# Mutational analysis of a minibinder against a DUF3942 family protein

The target was a DUF3942 family protein from the Bacillus cereus group.

Target sequence: MDEFQVKFAEKVKEVLGEDMDEKIIKEGHSTLISNYLSPIREKIGTVKKEEEYGFVITNWSSSIKINDTWLSTDTNVVDNSIRIVNHLENGTEEIDKIIVKNGKLFSEKQEKEFDTEMFKSYLKEIFNGILS

Starting binder sequence: SRKEKELFQELKERLQDVLKEGDYLKNFKIKSAIQIIMAEFEDLKDILKALRDYLNNDEVVKLMEKYGVDKEKMLKVVDDVQEKLNQ

The predicted pose of the binder on its target:
Amino acid sequence: MDEFQVKFAEKVKEVLGEDMDEKIIKEGHSTLISNYLSPIREKIGTVKKEEEYGFVITNWSSSIKINDTWLSTDTNVVDNSIRIVNHLENGTEEIDKIIVKNGKLFSEKQEKEFDTEMFKSYLKEIFNGILS
Amino acid sequence: SRKEKELFQELKERLQDVLKEGDYLKNFKIKSAIQIIMAEFEDLKDILKALRDYLNNDEVVKLMEKYGVDKEKMLKVVDDVQEKLNQ
């Protein structure tokens, strides 16, 4: 490729890259996180101790609170990332940050492609006290 | 637009900061309602209106008092973002 072809392609990718990354991160949350959580929320249905339970799912965020255990996911549309957060009495702990890398969802913590199995592993870790 | 994305993110982060000042683990219901409102509307203008209506609801005011959430700080965030949007 000549120098102009390379520079032109790089500029097109730069101009359009953030819009593509936004689409990838939003679709990633919806397909890999929200769609996984939805049937779990449906199976639980209603609970007796409603003040100790919350299960909110939107296309680009979620929050699950069972007693004092609270995990959330949130899509940042400025930097095109998903934060997975453990909520503690004294603050928050970021479990992972999912970014867009080479057109794919990438886990910063695990240094590999993010998928639903990885998200499931975070659920298992955080809600271990209930699952054991 | 870029401006609206930045304001949307500012709104989310500043409201979360106010919620952290209260009884954080117990104000989950307020946080959940805010998450739903911010996801329900495409336009930031509609989100800001819905948030203002929510925060002024009598039952929500009682919840904010119960869990130590400063209503005036919450509304200040909504007002600041609205002002920036109008510019």
């Amino acid at each position: 490729m000549d120098e102009f072809q390379v520079k032109f392609a790089e500029k097109v990718k730069e101009v359009l890259g953030e819009d593509m990354d936004e689409k990838i991160i939003k679709e990633g949350h919806s397909t890999l996180i929200s769609n996984y959580l939805s049937p779990i929320r449906e199976k639980i249905g209603t609970v007796k101790k409603e003040e100790e339970y919350g299960f909110v799912i939107t296309n680009w965020s979620s929050s699950i609170k069972i007693n004092d255990t609270w995990l959330s996911t949130d899509t940042n549309v400025v930097d095109n990332s998903i934060r997975i957060v453990n909520h503690l009495e004294n603050g928050t702990e970021e479990i992972d940050k999912i970014i867009v890398k080479n057109g794919k969802l990438f886990s910063e913590k695990q240094e590999k492609e993010f998928d639903t199995e990885m998200f499931k592993s975070y659920l298992k870790e955080i809600f271990n006290g209930i699952l054991s | 637009s870029r401006k609206e994305k930045e304001l949307f993110q500012e709104l989310k982060e500043r409201l979360q900061d106010v919620l952290k000042e209260g009884d954080y683990l117990k104000n989950f219901k307020i946080k959940s309602a805010i998450q739903i409102i911010m996801a329900e509307f495409e336009d930031l203008k509609d989100i800001l209106k819905a948030l203002r209506d929510y925060l002024n609801n009598d039952e929500v005011v009682k919840l904010m008092e119960k869990y130590g959430v400063d209503k005036e700080k919450m509304l200040k965030v909504v007002d600041d973002v609205q002002e920036k949007l109008n510019q």

Every structure and binding outcome here came from computation, not measurement.

## K20E, S32A and L48I

The binder mutations K20E, S32A and L48I together appeared favorable to predicted binding. In helix 1, E20 lay at the edge of target G91 and T92, where lysine had only grazed T92. In helix 2, A32 brushed target V56 as serine had, while position 48 in helix 3 stayed off the interface. Binder L25 also gained contact with target H87. These small changes did not single out a cause. The mutant became the template, the best design so far and the basis for further mutations.

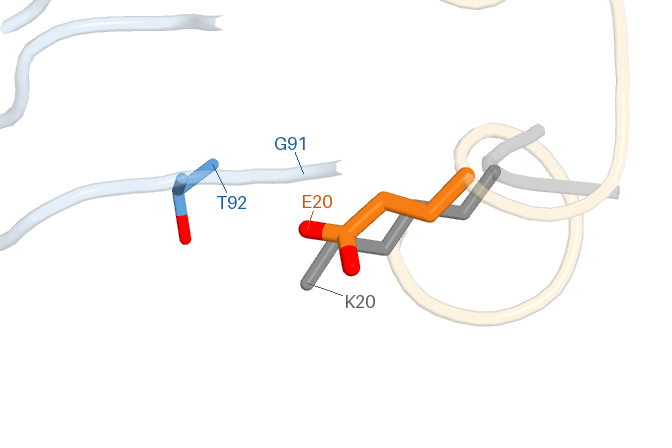
K20E near target G91 and T92, with the old side chain in gray, the new one in orange and target residues in blue. Dashes in these pictures mark polar contacts in a single prediction; the discussion ignores those that don't recur across predictions.

## Y24S and I36S

With Y24S and I36S in the binder, the complex was predicted to be less stable, and the template was kept. In helix 2, Y24 had rested against target W70, H87, G91 and T92 and hydrogen-bonded to H87, and I36 had covered target V56. Both serines made only glancing contacts. Lost packing probably explained the decline, although either position could have been responsible.

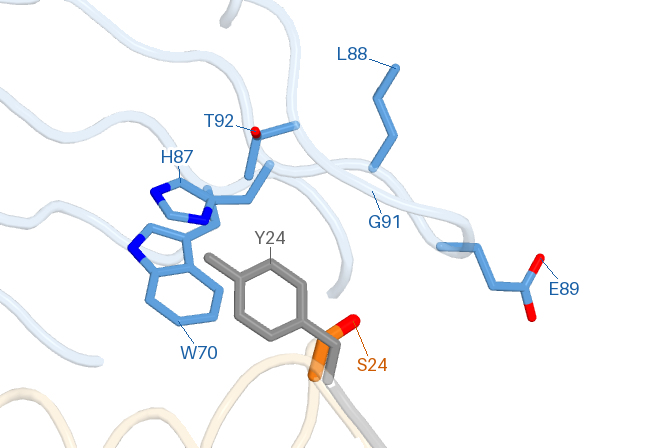
Y24S with target W70, H87, L88, E89, G91 and T92.

## Q16R and E20K

Q16R and E20K were evaluated together and hurt modelled binding, so neither was retained. In helix 1, Q16 had only skimmed target H87 and T92. Arginine formed a salt bridge with target D74 but also approached the positively charged target R83. E20K restored the starting lysine near target T92. Repulsion from R83, the reversal at position 20, or both may have outweighed the new salt bridge.

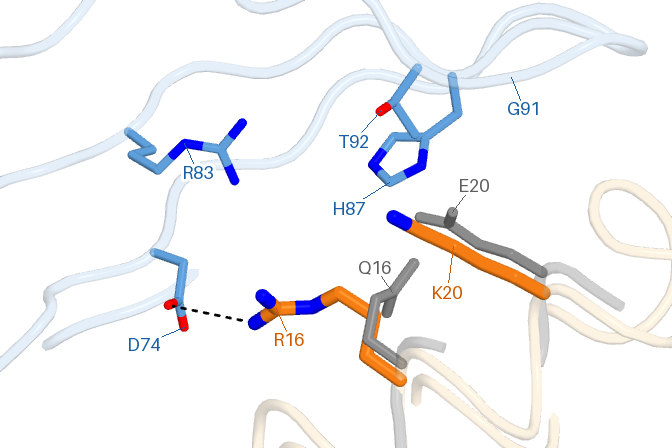
Q16R and E20K with target D74, R83, H87, G91 and T92.

## Q9N

The Q9N mutant was expected to bind less tightly than the template and was set aside. Q9 in helix 1 had lain against target N76 and V78, whereas asparagine kept only the V78 contact. Both side chains end in an amide, but asparagine is one methylene shorter, which suggested that reach mattered here.

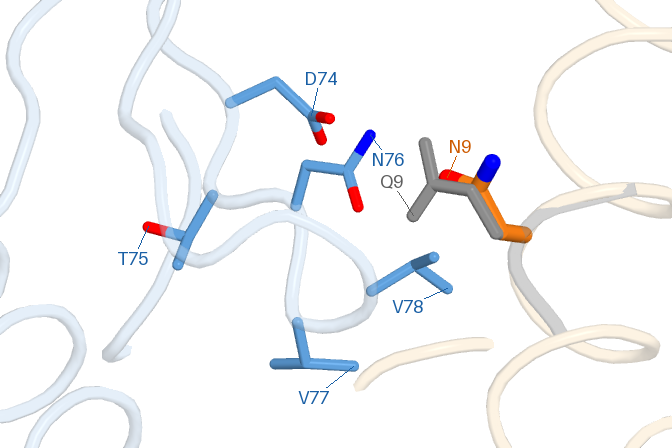
Q9N beside the target segment from D74 to V78.

## F8Y and K31F

With F8Y and K31F applied, predicted binding was enhanced, and this mutant became the template. In helix 1, Y8 settled against target V77, which phenylalanine had scarcely reached. In helix 2, F31 kept the lysine's contact with target W70 and added H87. An aromatic ring plausibly suited these flat target side chains better than a flexible, charged lysine, but neither mutation was tested alone.

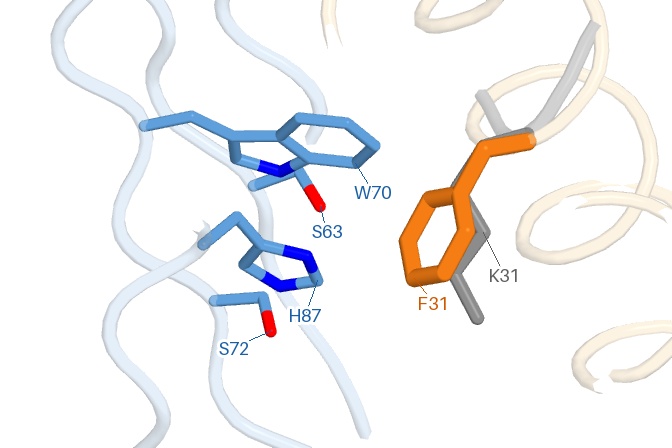
K31F with target S63, W70, S72 and H87.

## L25E

L25E seemed inconsequential for predicted binding, and the template kept leucine. L25 in helix 2 had contacted target W70, H87, L88 and E89, with a backbone hydrogen bond to target K65. Glutamate gave these up and sat near the like charges of target D68 and E89, while binder Q35 gained contact with target S61. The contacts did not readily explain why so unpromising an exchange was tolerated.

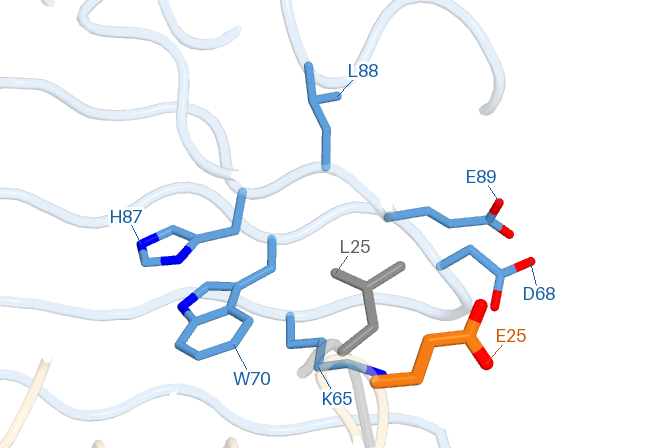
L25E with target K65, D68, W70, H87, L88 and E89.

## Y24E

Once the binder acquired Y24E, the modelled complex was more stable, and the mutation joined the template. Glutamate preserved the hydrogen bond to target H87 but lost the tyrosine's packing against target W70, H87 and T92. Binder Q35 again gained contact with target S61. The ring was evidently dispensable in this background, and a carboxylate may have been a better partner for the histidine.

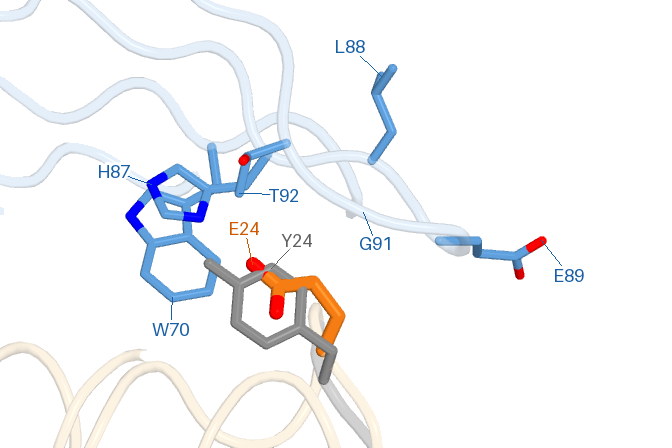
Y24E with target W70, H87, L88, E89, G91 and T92.

## Q9A and K29G

Combining Q9A with K29G hurt computed binding, and the template stood. In the template, Q9 contacted target N76 and V78 and hydrogen-bonded to the backbone of V77. Alanine hardly reached this segment, and binder Y8 lost its V77 contact. G29 in helix 2 gave up only a marginal contact with target E51, although glycine can also destabilize a helix. New hydrogen bonds from binder Q16 to target D74 and binder E20 to target T92 apparently did not compensate.

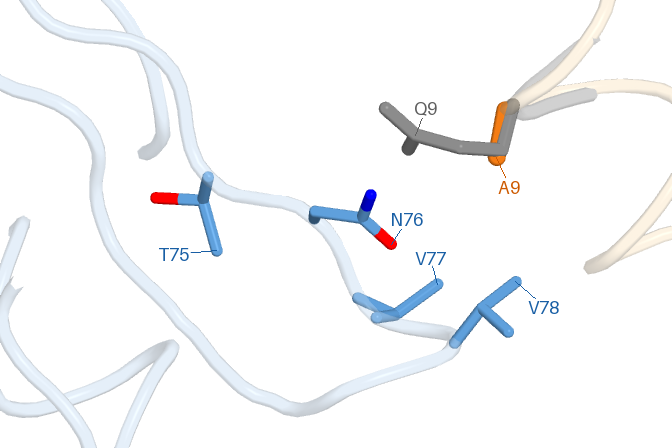
Q9A with target T75, N76, V77 and V78.

## E24Y, L25P and F41N

The mutant carrying E24Y, L25P and F41N was predicted to bind less tightly than the template and was dropped. Y24 recovered its packing against target W70, H87 and T92, but undid a favorable mutation. P25 retained target W70 and E89 while losing D68, H87 and L88. Loop position 41 made no lasting contact in either form. Binder Q9, A32 and Q35 also lost interactions, despite gains at R2 and K29. The reversion probably contributed, so the proline could not be assigned the blame.

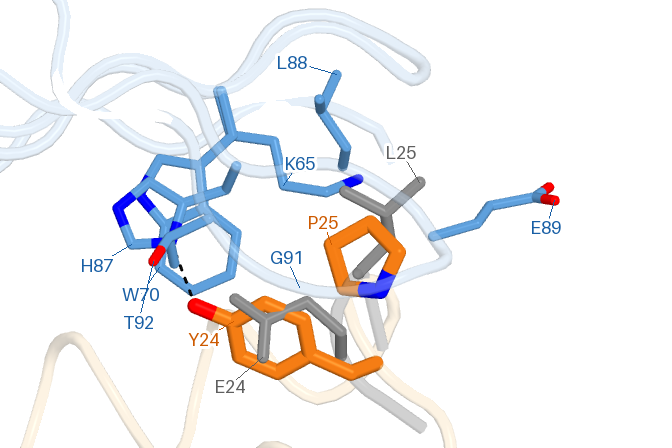
E24Y and L25P with target K65, W70, H87, L88, E89 and T92.

## N57S

With N57S in place, predicted binding was maintained, and the template was unchanged. Neither asparagine nor serine at this binder loop position engaged the target steadily, consistent with a neutral exchange of small polar residues outside the interface.

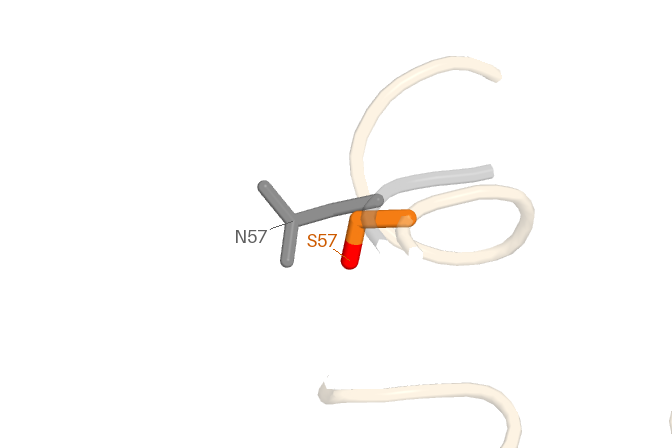
N57S, with no target residue near enough to be drawn.

## F31M and Q35A

F31M and Q35A together appeared strongly unfavorable to predicted binding and were not kept. M31 still met target W70 but no longer H87. Q35 in helix 2 had lain against target S61 and hydrogen-bonded to S63 and the backbone of S62, whereas alanine only grazed target T58 and S61. Binder L25 also lost target L88 and E89. Removing aromatic packing along with a polar anchor on the target strand likely caused the large decline, in unknown proportions.

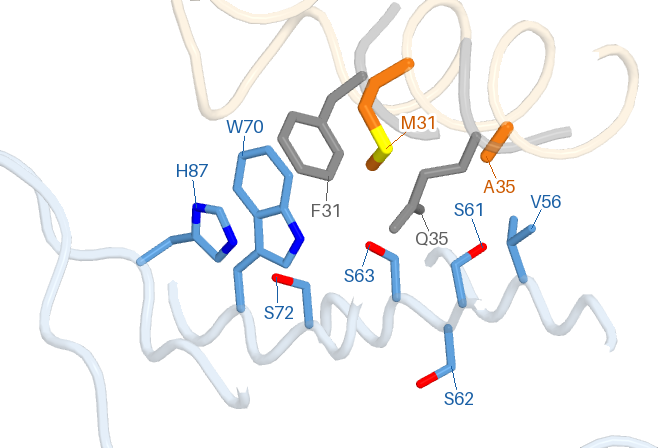
F31M and Q35A with target S61, S62, S63, W70 and H87.

## Q9Y and I36E

When the binder acquired Q9Y and I36E, the complex was predicted to be far less stable, and the template was retained. Y9 kept contact with target N76 and V78 but traded the hydrogen bond to the V77 backbone for one to N76. Binder Y8 also lost its hold on V77. E36 still lay against target V56, placing a charge where isoleucine had offered a nonpolar surface. Shielding a carboxylate from water is costly and may have compounded the changes around position 9.

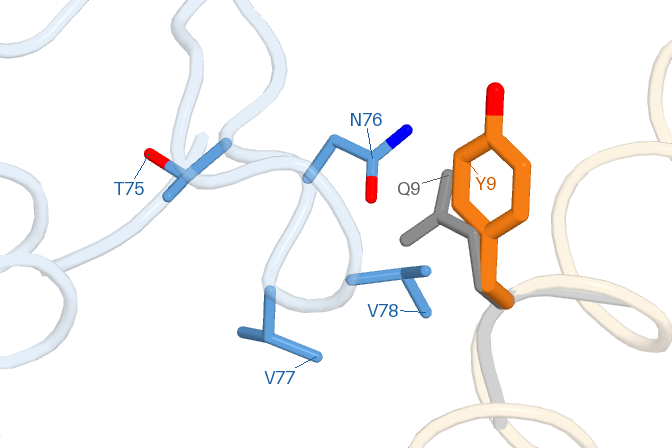
Q9Y with target T75, N76, V77 and V78.

## Q9I, L25I and I36Q

Evaluated as a set, Q9I, L25I and I36Q hurt predicted binding and were discarded. I9 contacted target N76 and V78, but its side chain could not hydrogen-bond to the V77 backbone, and binder Y8 again lost V77. I25 kept target D68, L88 and E89 but not W70 or H87. Q36 set a polar amide against target V56. Each change was a plausible liability, and their effects could not be separated.

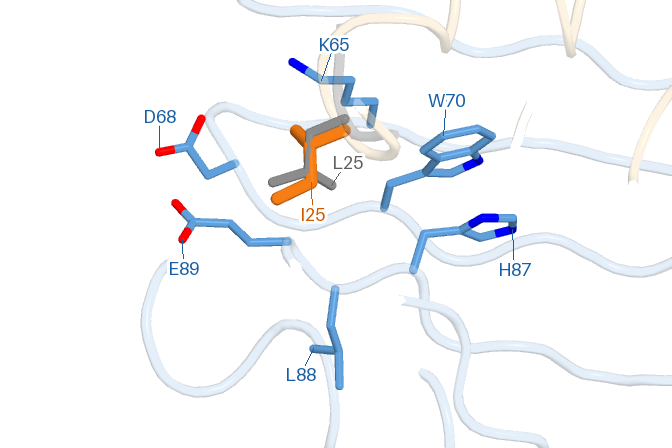
L25I with target K65, D68, W70, H87, L88 and E89.

## Q82E

The Q82E mutant was expected to bind about as well as the template and was not carried forward. Position 82 in helix 5 had no persistent target contact before or after, so the added negative charge presumably had little to act on.

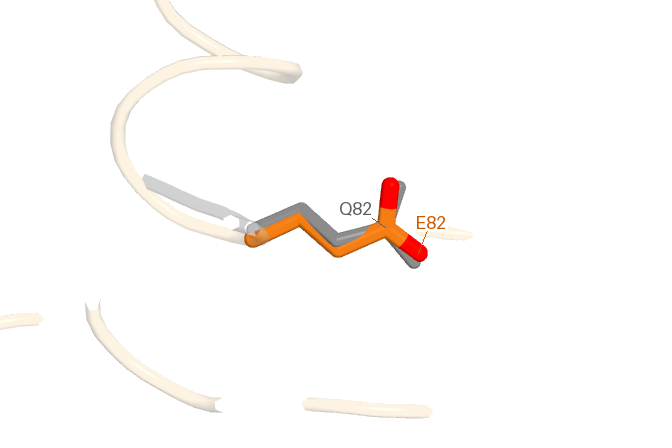
Q82E, with no target residue within drawing distance.

## K5L and L25R

With K5L and L25R applied, modelled binding was reduced, and the template stayed as it was. L5 in helix 1 preserved contact with target V77 but lost the lysine's salt bridges to target D19 and E22. R25 formed salt bridges with target D68 and E89 while giving up W70, H87 and L88. Because position 25 had tolerated glutamate in an earlier template, the loss of K5 was the likelier cause, though it was not isolated.

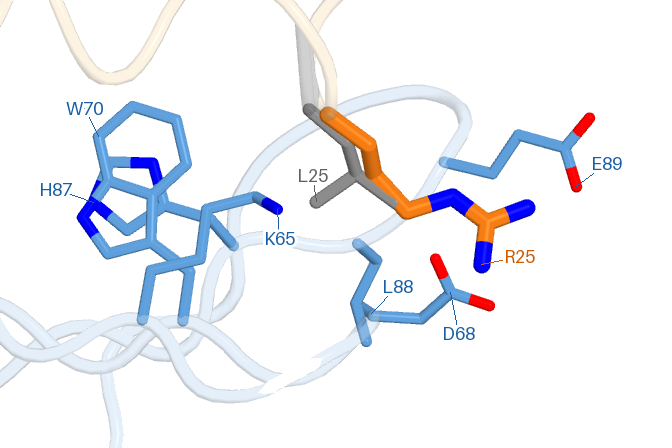
L25R with target K65, D68, W70, H87, L88 and E89.

## F31D and A32H

F31D and A32H seemed unfavorable to computed binding and were not adopted. D31 contacted target W70 but lost H87. H32 extended beyond the alanine's contact with target V56 to G54 and S63, and hydrogen-bonded to S63. Binder L25, F28 and K29 gained interactions, but binder Y8 and Q9 lost theirs with target V77, and binder E24 lost its bond to target H87. The missing ring at position 31 or a shift caused by the bulkier histidine may have outweighed the gains.

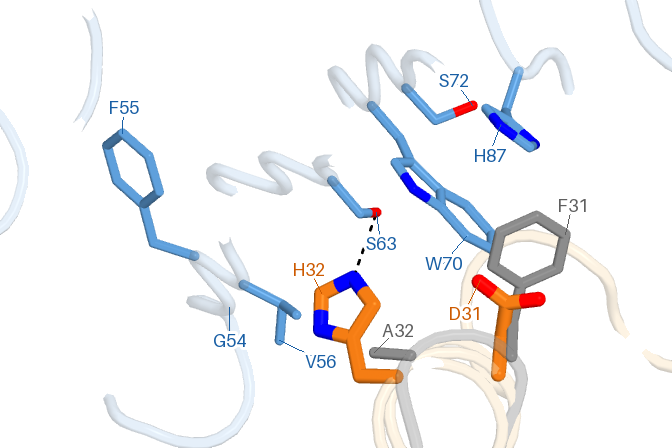
F31D and A32H with target G54, V56, S63, W70 and H87.

## F31Y

With F31Y in the binder, the complex was predicted to be about as stable as before, and the template kept phenylalanine. Tyrosine preserved the packing against target W70 and H87 and added a hydrogen bond to target D74. However, binder K12 lost its salt bridge to that same aspartate, suggesting that one polar interaction had simply replaced another.

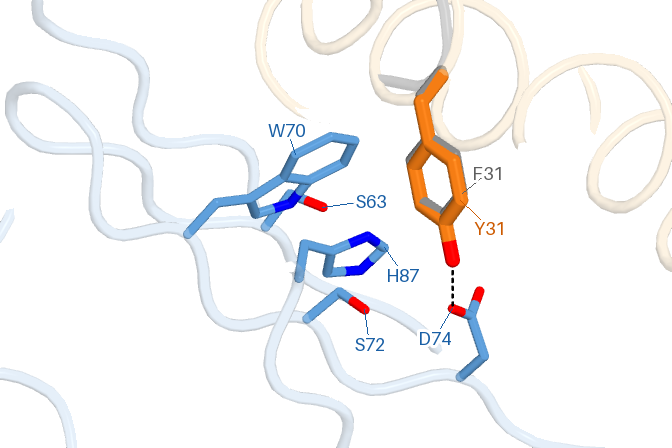
F31Y with target S63, W70, S72, D74 and H87.

## Final design and target preferences

The best design carried F8Y, K20E, Y24E, K31F, S32A and L48I. Its predicted binding was far better than that of the starting binder, and its interface was modelled with confidence.

Final binder sequence: SRKEKELYQELKERLQDVLEEGDELKNFKIFAAIQIIMAEFEDLKDIIKALRDYLNNDEVVKLMEKYGVDKEKMLKVVDDVQEKLNQ

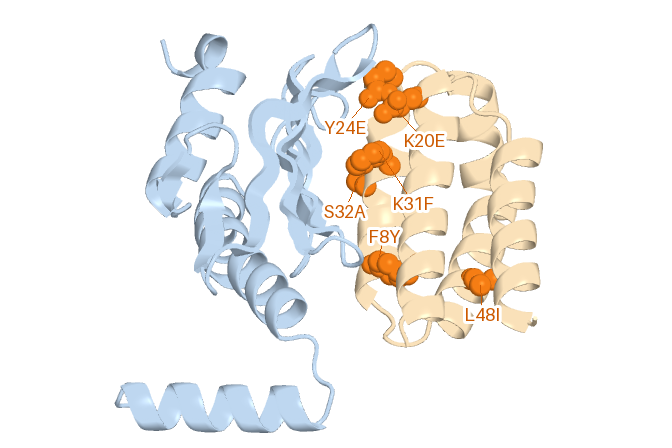
The final complex, with the target in pale blue, the binder in pale orange and side chains that differ from the start as orange spheres.

The predictions favored an interface carried by binder helices 1 and 2. On helix 1, lysines met acidic target residues, K5 pairing with D19 and E22, and K12 with D74. Binder Y8 supplied a ring against target V77. Glutamine was preferred at position 9, apparently because it combined reach to target N76 and V78 with a hydrogen bond to the V77 backbone.

On helix 2, the predictions favored glutamate over tyrosine at position 24, facing target H87, and an aromatic residue, either phenylalanine or tyrosine, at position 31 against target W70 and H87. They also favored a hydrogen-bonding glutamine at position 35 beside target S61 to S63, and the nonpolar pair A32 and I36 over target V56, although support for these residues came from combined mutations. Binder L25 made broad contact yet tolerated glutamate. Binder F28, against target G54, S63, K65 and W70, and binder A39, against target T58, were never varied, nor was K12.

The predictions argued against shortening Q9. They also disfavored combinations that removed the K5 charge, the ring at position 31 or the Q35 amide, or that made position 36 polar or charged. New salt bridges and hydrogen bonds brought no predicted gain in mutants that also gave up existing interactions, and neither did single mutations away from the interface.